Researcher: The target is a mycobacterial DUF732 domain-containing protein: MQPTAIAAAAALSTLLLASGVPSAHADSQDDAYLKALAEAGVTGYPIDKLVTVGHMVCAYKSAGAAPWQMQNGLMEYGIAPQDLDPMVSTAVSTYCP

The starting binder is a nanobody, numbered sequentially along its chain: EVQLVESGGGVVQPGGSLRLSCAASGFTFSDAILYWYRQAAGIERELIASIFPNGFTRYVDSVKGRFTISRDNSENTMYLQMNSLRAEDTGLYYCTAYDLLLSGPSGGDPLYWGQGTLVTVSS

Predicted structure:
């Protein structure tokens, strides 16, 4: 029951940022996620990108992806390597505990 | 083989509604992130809506509140319900699918595209 890898999420998430769509937030879950990321030192990303990554992490886990598949996909999406662990941990605890 | 087939496009008056369908085969639909794009004449293709395996959705501001993306994993079909259509919604609508497990050091191209369905909003 292993889920699968992430290239389209990376590409779509890039396209979403290119479209300039304002982040859909005001959800208390999103607020908790964003606060936890800031406390973990994850900065320098648009809010809509951060929320999208949170759901990408959960999609990878649901698909049963290996950790390297998820990390590669997130990096292709433009997440810096030092931000991967805190983003994954925070997303799992917030969006897919 | 991977196939994505859009349908449901047509001619409609302003204020009208259409429902687009994207029938998919050849990949694990329930694991994929799914998208609708549109392209008006002379303009670059625009992402307008997305839906994740867990049901999370995103929309661009120009369609928010008027369009609804949905997926039916039992039918391997994604939908776009378009209400309150405007002239600026005219264009060619494409569905795409992202296979999460094809993204890897030696994976194939994770993006799959349909051929498009034409929506014309005119009085």
């Amino acid at each position: 029951m292993q889920p699968t890898a992430i290239a389209a999420a990376a590409a779509l998430s890039t396209l979403l940022l290119a479209s300039g769509v304002p982040s859909a937030h005001a959800d208390s879950q999103d607020d908790a996620y964003l606060k936890a990321l800031a406390e973990a030192g994850v900065t320098g990303y648009p809010i809509d990108k951060l929320v999208t990554v949170g759901h990408m992490v959960c999609a990878y886990k649901s698909a049963g992806a290996a950790p390297w598949q998820m990390q590669n996909g997130l990096m292709e999406y433009g997440i810096a390597p030092q931000d991967l662990d805190p983003m994954v941990s925070t997303a799992v605890s917030t969006y897919c505990p | 083989e991977v196939q994505l087939v859009e349908s449901g496009g047509g001619v409609v008056q302003p204020g009208g509604s259409l429902r687009l369908s994207c029938a998919a085969s050849g990949f694990t639909f329930s694991d994929a992130i799914l998208y609708w794009y549109r392209q008006a004449a002379g303009i670059e293709r625009e992402l307008i809506a997305s839906i994740f395996p867990n049901g999370f959705t995103r929309y661009v501001d120009s369609v928010k509140g008027r369009f609804t993306i949905s997926r039916d994993n039992s039918e391997n079909t994604m939908y776009l319900q378009m209400n309150s259509l405007r002239a600026e919604d005219t264009g060619l609508y494409y569905c795409t699918a992202y296979d999460l497990l094809l993204s890897g050091p030696s994976g194939g191209d994770p993006l799959y595209w349909g051929q498009g369905t034409l929506v014309t909003v005119s009085s």

Where does it sit?

Modeller: On a largely helical patch. Its CDR2 meets target D48, V51, H55, M56 and A59, its CDR1 touches target A63, and its CDR3 reaches target I6, A59, Y60, A65 and W68. All structures and binding outcomes here are computed, not measured.

Researcher: Does the binder mutant L100R/G104V show enhanced affinity?

Modeller: No, predicted affinity is greatly diminished. L100 rests against target A59 and Y60, while G104 grazes target W68 and N72. The mutant has no reliable pose. A charge may suit that hydrophobic contact poorly, but either replacement could be responsible.

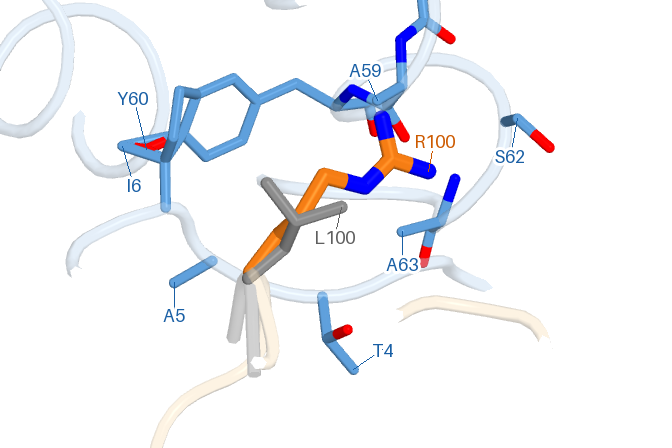
L100R laid onto the earlier pose, with the old side chain gray, the new one orange and target residues, including A59 and Y60, blue. Throughout, dashed lines are the polar contacts of just the one model drawn; the discussion ignores those that don't recur across predictions.

Researcher: Is L111W going to bind worse?

Modeller: No, it is predicted to bind better, and becomes the best design so far. Neither side chain touches the target steadily. The pose shifts and binder S103 gains a hydrogen bond to the backbone of target Q69, so the benefit may be indirect.

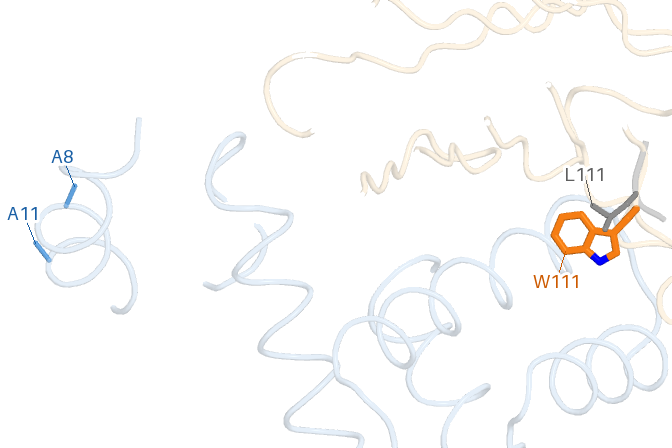
L111W with target A8 and A11.

Researcher: Is the effect of adding N54D/P105E positive, negative or null?

Modeller: Positive for predicted affinity, so both carry forward. The pose shifts, D54 keeps asparagine's hydrogen bond to target H55, and E105 only brushes target W68, where proline was packed. A carboxylate may partner histidine better, though neither replacement is tested alone.

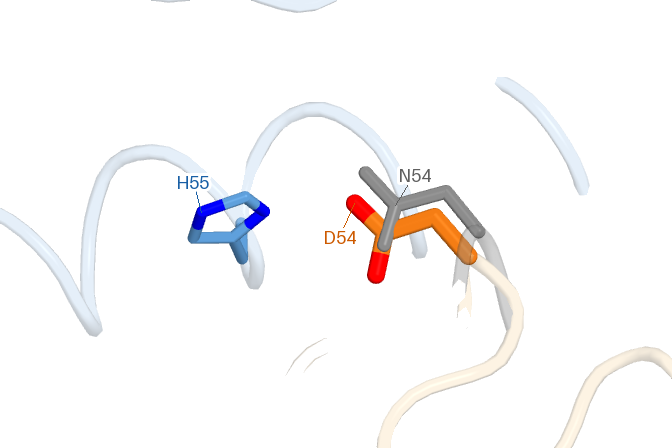
N54D with target H55.

Researcher: Does F52N/D54Y/S103D reduce the binder's hold?

Modeller: Yes, the modelled hold is much reduced. In the best design so far, F52 lies against target H55 and M56, D54 hydrogen-bonds to that histidine, and S103 packs against and hydrogen-bonds to target Y60. The mutant cannot be placed confidently, and the three effects cannot be separated.

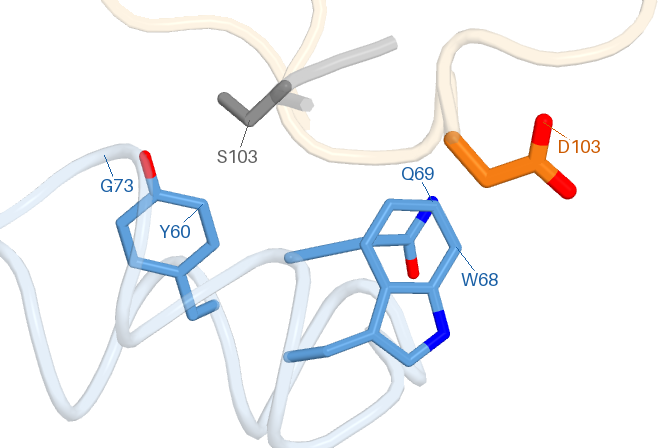
S103D laid onto the earlier pose, with target Y60, W68 and Q69.

Researcher: Does F56Y/S103P/W111Q enhance affinity?

Modeller: Yes, predicted affinity is enhanced, making this the best design so far. Y56 keeps phenylalanine's packing against target V51 and H55, P103 gives up serine's contacts with target Y60, and binder position 111 still has no steady partner. The pose shifts, but these contacts do not explain the gain.

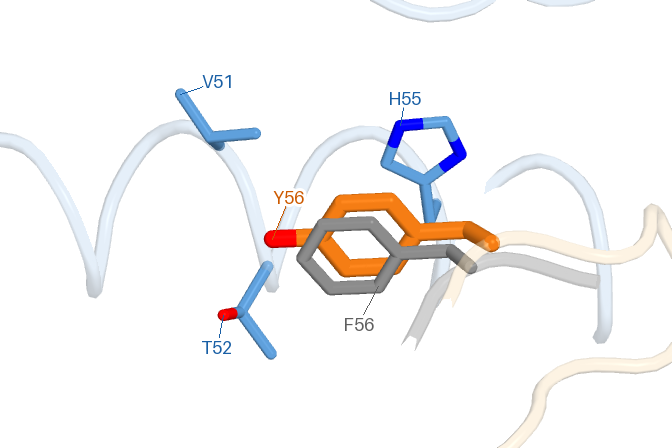
F56Y with target V51, T52 and H55.

Researcher: Will F52Y/Y56F/L100Y bind worse than that?

Modeller: Yes, far worse by prediction. Beforehand, F52 sits against target T52, H55 and M56, Y56 against target V51 and H55, and L100 against target A59 and Y60. Afterwards, no dependable pose emerges. Earlier designs accommodate F56, so suspicion leans toward the new tyrosines.

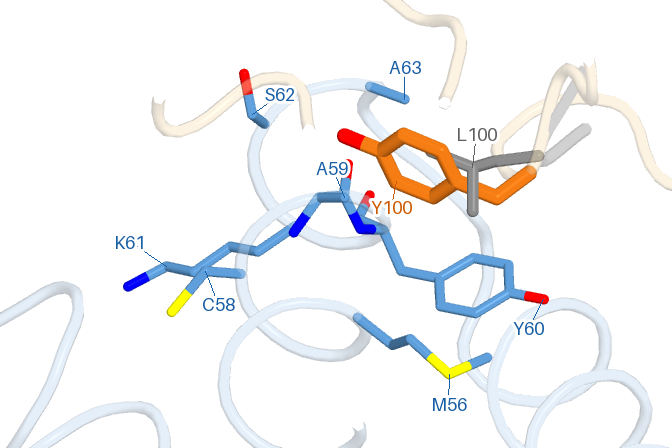
L100Y laid onto the earlier pose, with target residues including A59 and Y60.

Researcher: What effect does D54S have on affinity?

Modeller: A strongly negative one, as computed. D54 hydrogen-bonds to target H55, and with serine the binder's placement becomes uncertain. Both aspartate and asparagine make that bond, which suggests serine is too short to do the same job.

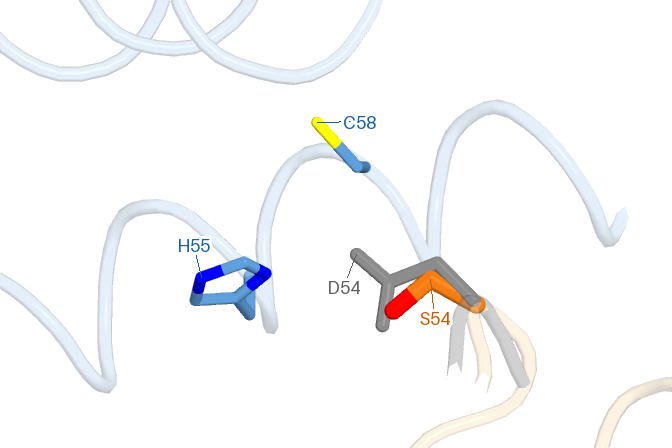
D54S laid onto the earlier pose, with target H55 and C58.

Researcher: Does F52Y/Y56T loosen the hold?

Modeller: Yes, the predicted hold is far weaker. F52 and Y56 together cover target V51, T52, H55 and M56, whereas the mutant finds no convincing pose. An added hydroxyl at 52 may fit poorly, or losing the ring at 56 may remove needed packing.

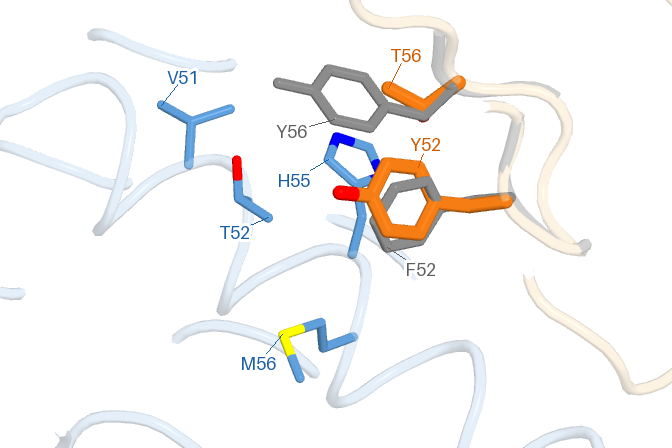
F52Y/Y56T laid onto the earlier pose, with target V51, T52, H55 and M56.

Researcher: Does L100Y alone enhance affinity?

Modeller: No, computed affinity is greatly diminished. Tyrosine still packs against target A59 and Y60, and even adds hydrogen bonds involving backbone atoms. However, binder D31 loses target A63, and binder L101 loses target A65. The larger ring may push these other contacts apart.

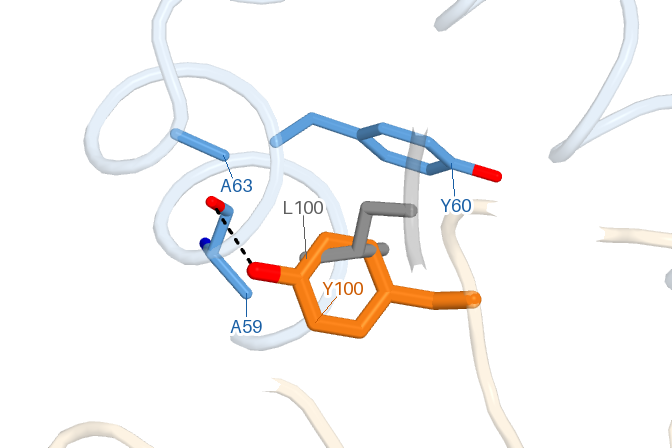
L100Y with target A59, Y60 and A63.

Researcher: Is Y56S/Y98L going to bind worse?

Modeller: Yes, it is expected to bind far worse. Serine removes the ring lying against target V51 and H55, while leucine replaces a tyrosine that skims target Y60 and E76. No trustworthy pose remains, and either lost ring could contribute.

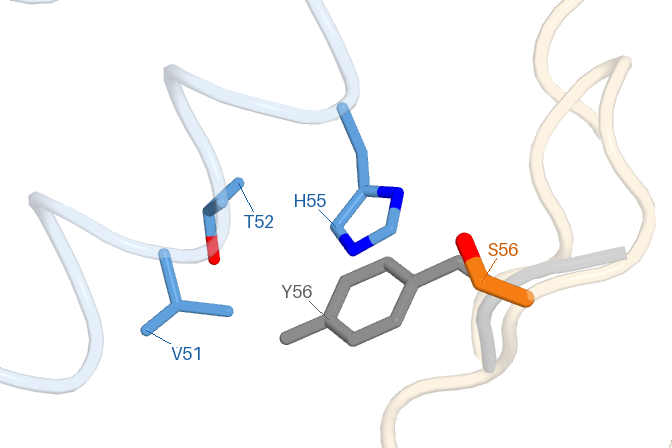
Y56S laid onto the earlier pose, with target V51, T52 and H55.

Researcher: Is Y56K/L101W positive, negative or null for affinity?

Modeller: Strongly negative in the prediction. The binder adopts another pose, with position 56 moving from target V51 and H55 to target Q69. L101 touches target A65 and hydrogen-bonds through its backbone to target Q69, whereas W101 lies against target Y77. The new contacts apparently do not compensate.

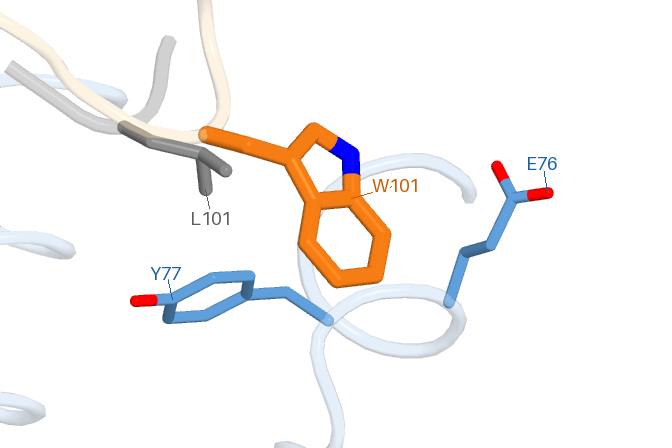
L101W with target E76 and Y77, the old binder laid onto the new pose.

Researcher: Does Y98I reduce the hold?

Modeller: Yes, the modelled hold is reduced. Y98 only grazes target Y60 and E76, and isoleucine makes no lasting contact. Such light contacts explain little, though the ring might help support CDR3.

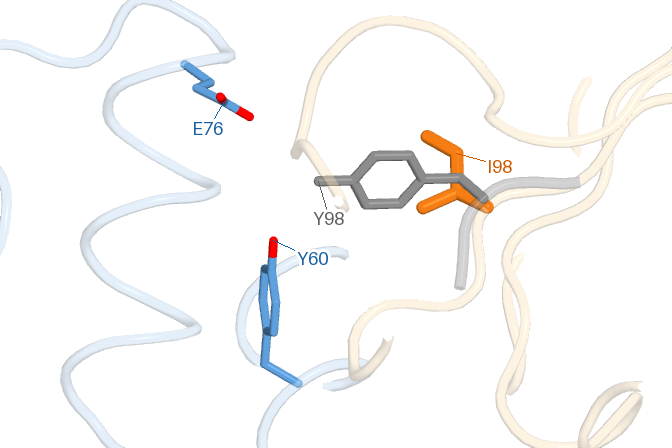
Y98I with target Y60 and E76.

Researcher: Does G104K/E105Y show enhanced affinity?

Modeller: No, predicted affinity is diminished. G104 and E105 both brush target E76, and neither replacement engages the target steadily, so lysine gains no salt bridge. Losing glycine's flexibility could matter, but the contacts leave the cause open.

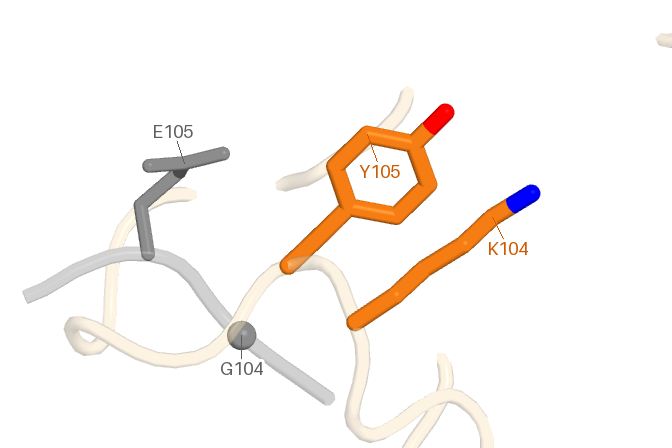
G104K/E105Y, with the old binder laid onto the new pose and no target residue close enough to draw.

Researcher: Will Y56F/R58K bind worse?

Modeller: Yes, its predicted binding is far worse. R58 forms a salt bridge with target D48, and packs against and hydrogen-bonds to target T52. The mutant sits differently, with K58 against target G64 and F56 leaving target V51 and H55 for Q69. Lysine keeps the charge but may not replace arginine's branched hydrogen-bonding group, although R58K is not isolated here.

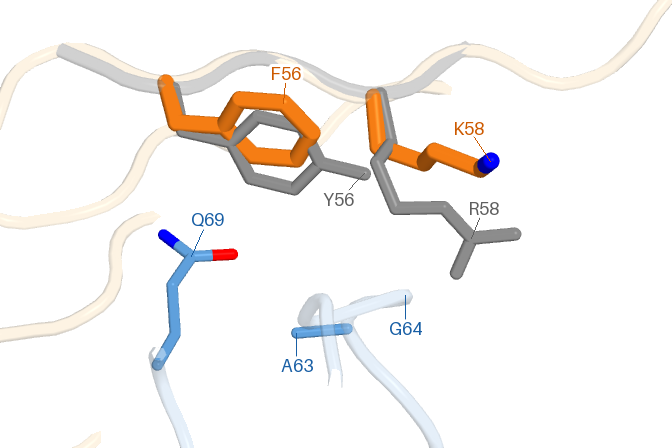
Y56F/R58K with target A63, G64 and Q69, the old binder laid onto the new pose.

Researcher: Which way does L100N move affinity?

Modeller: Sharply downward, as modelled. Asparagine still meets target A59 and Y60, and binder I33 gains contact with that alanine. The loss therefore seems chemical: a polar amide probably suits this methyl group and aromatic ring less well than leucine does.

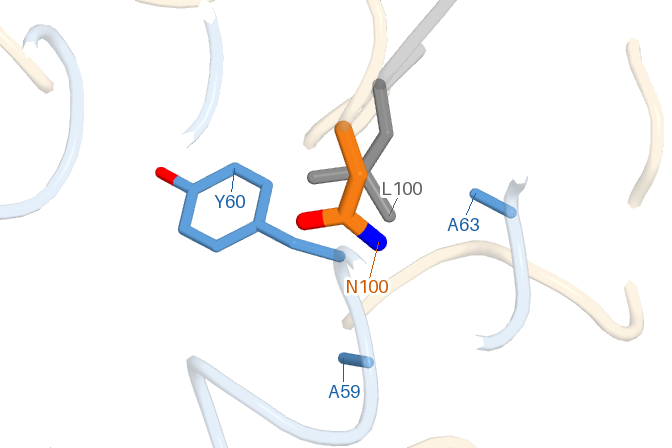
L100N with target A59, Y60 and A63.

Researcher: Does D31M/Y56T weaken the hold?

Modeller: Yes, the expected hold is weaker. M31 loses aspartate's contact with target A63, and the pose shifts. T56 leaves target V51 and H55 to touch target W68 and hydrogen-bond to target Q69. Target M56 meets binder L100 instead of F52, and binder R58 loses its bonds to target D48 and T52. Disrupted CDR2 contacts plausibly explain the decline.

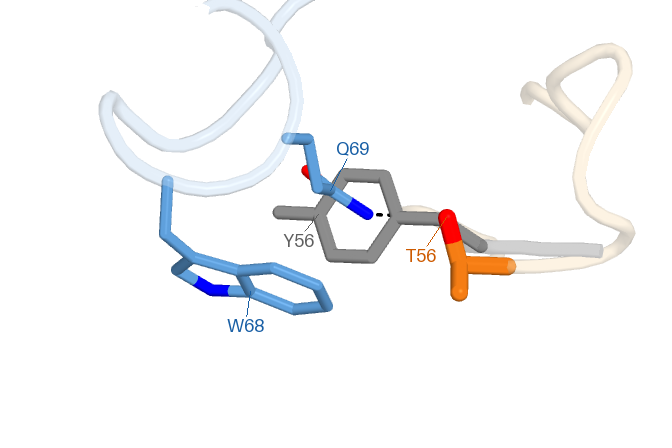
Y56T with target W68 and Q69, the old binder laid onto the new pose.

Researcher: Which design is best overall?

Modeller: The one carrying N54D/F56Y/S103P/P105E/L111Q, which has a confidently modelled interface and is predicted to bind far better than the start: EVQLVESGGGVVQPGGSLRLSCAASGFTFSDAILYWYRQAAGIERELIASIFPDGYTRYVDSVKGRFTISRDNSENTMYLQMNSLRAEDTGLYYCTAYDLLLPGESGGDPQYWGQGTLVTVSS

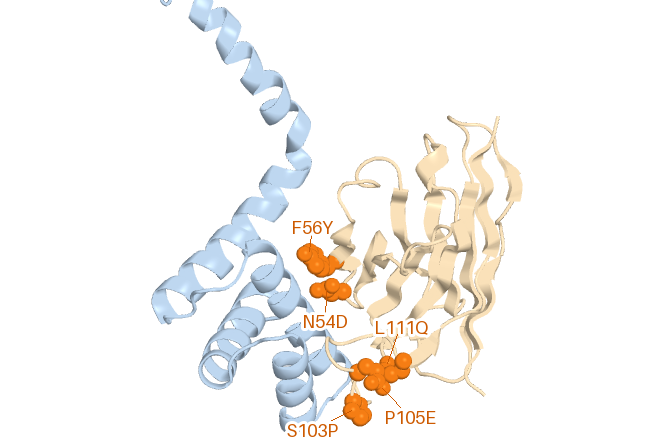
The whole final complex, with the target pale blue, the binder pale orange and side chains that differ from the start as orange spheres.

Researcher: What does this target want from a binder?

Modeller: The predictions favor a CDR2 gathered around target H55, with binder F52 and Y56 supplying aromatic packing and D54 a hydrogen bond. Alongside them, binder P53 rests on target A59, and binder R58 links target D48 and T52.

They also favor a medium-sized hydrophobic side chain, leucine, at binder position 100 against target A59 and Y60. Nearby, binder D31 meets target A63, and binder L101 meets target A65 and Q69.

Single replacements argue against serine at binder position 54, isoleucine at 98, and tyrosine or asparagine at 100. Combined replacements suggest, less certainly, avoiding changes to binder F52 and R58 or loss of the ring at 56. Throughout, the predictions favor preserving this set of contacts over adding new ones at its expense.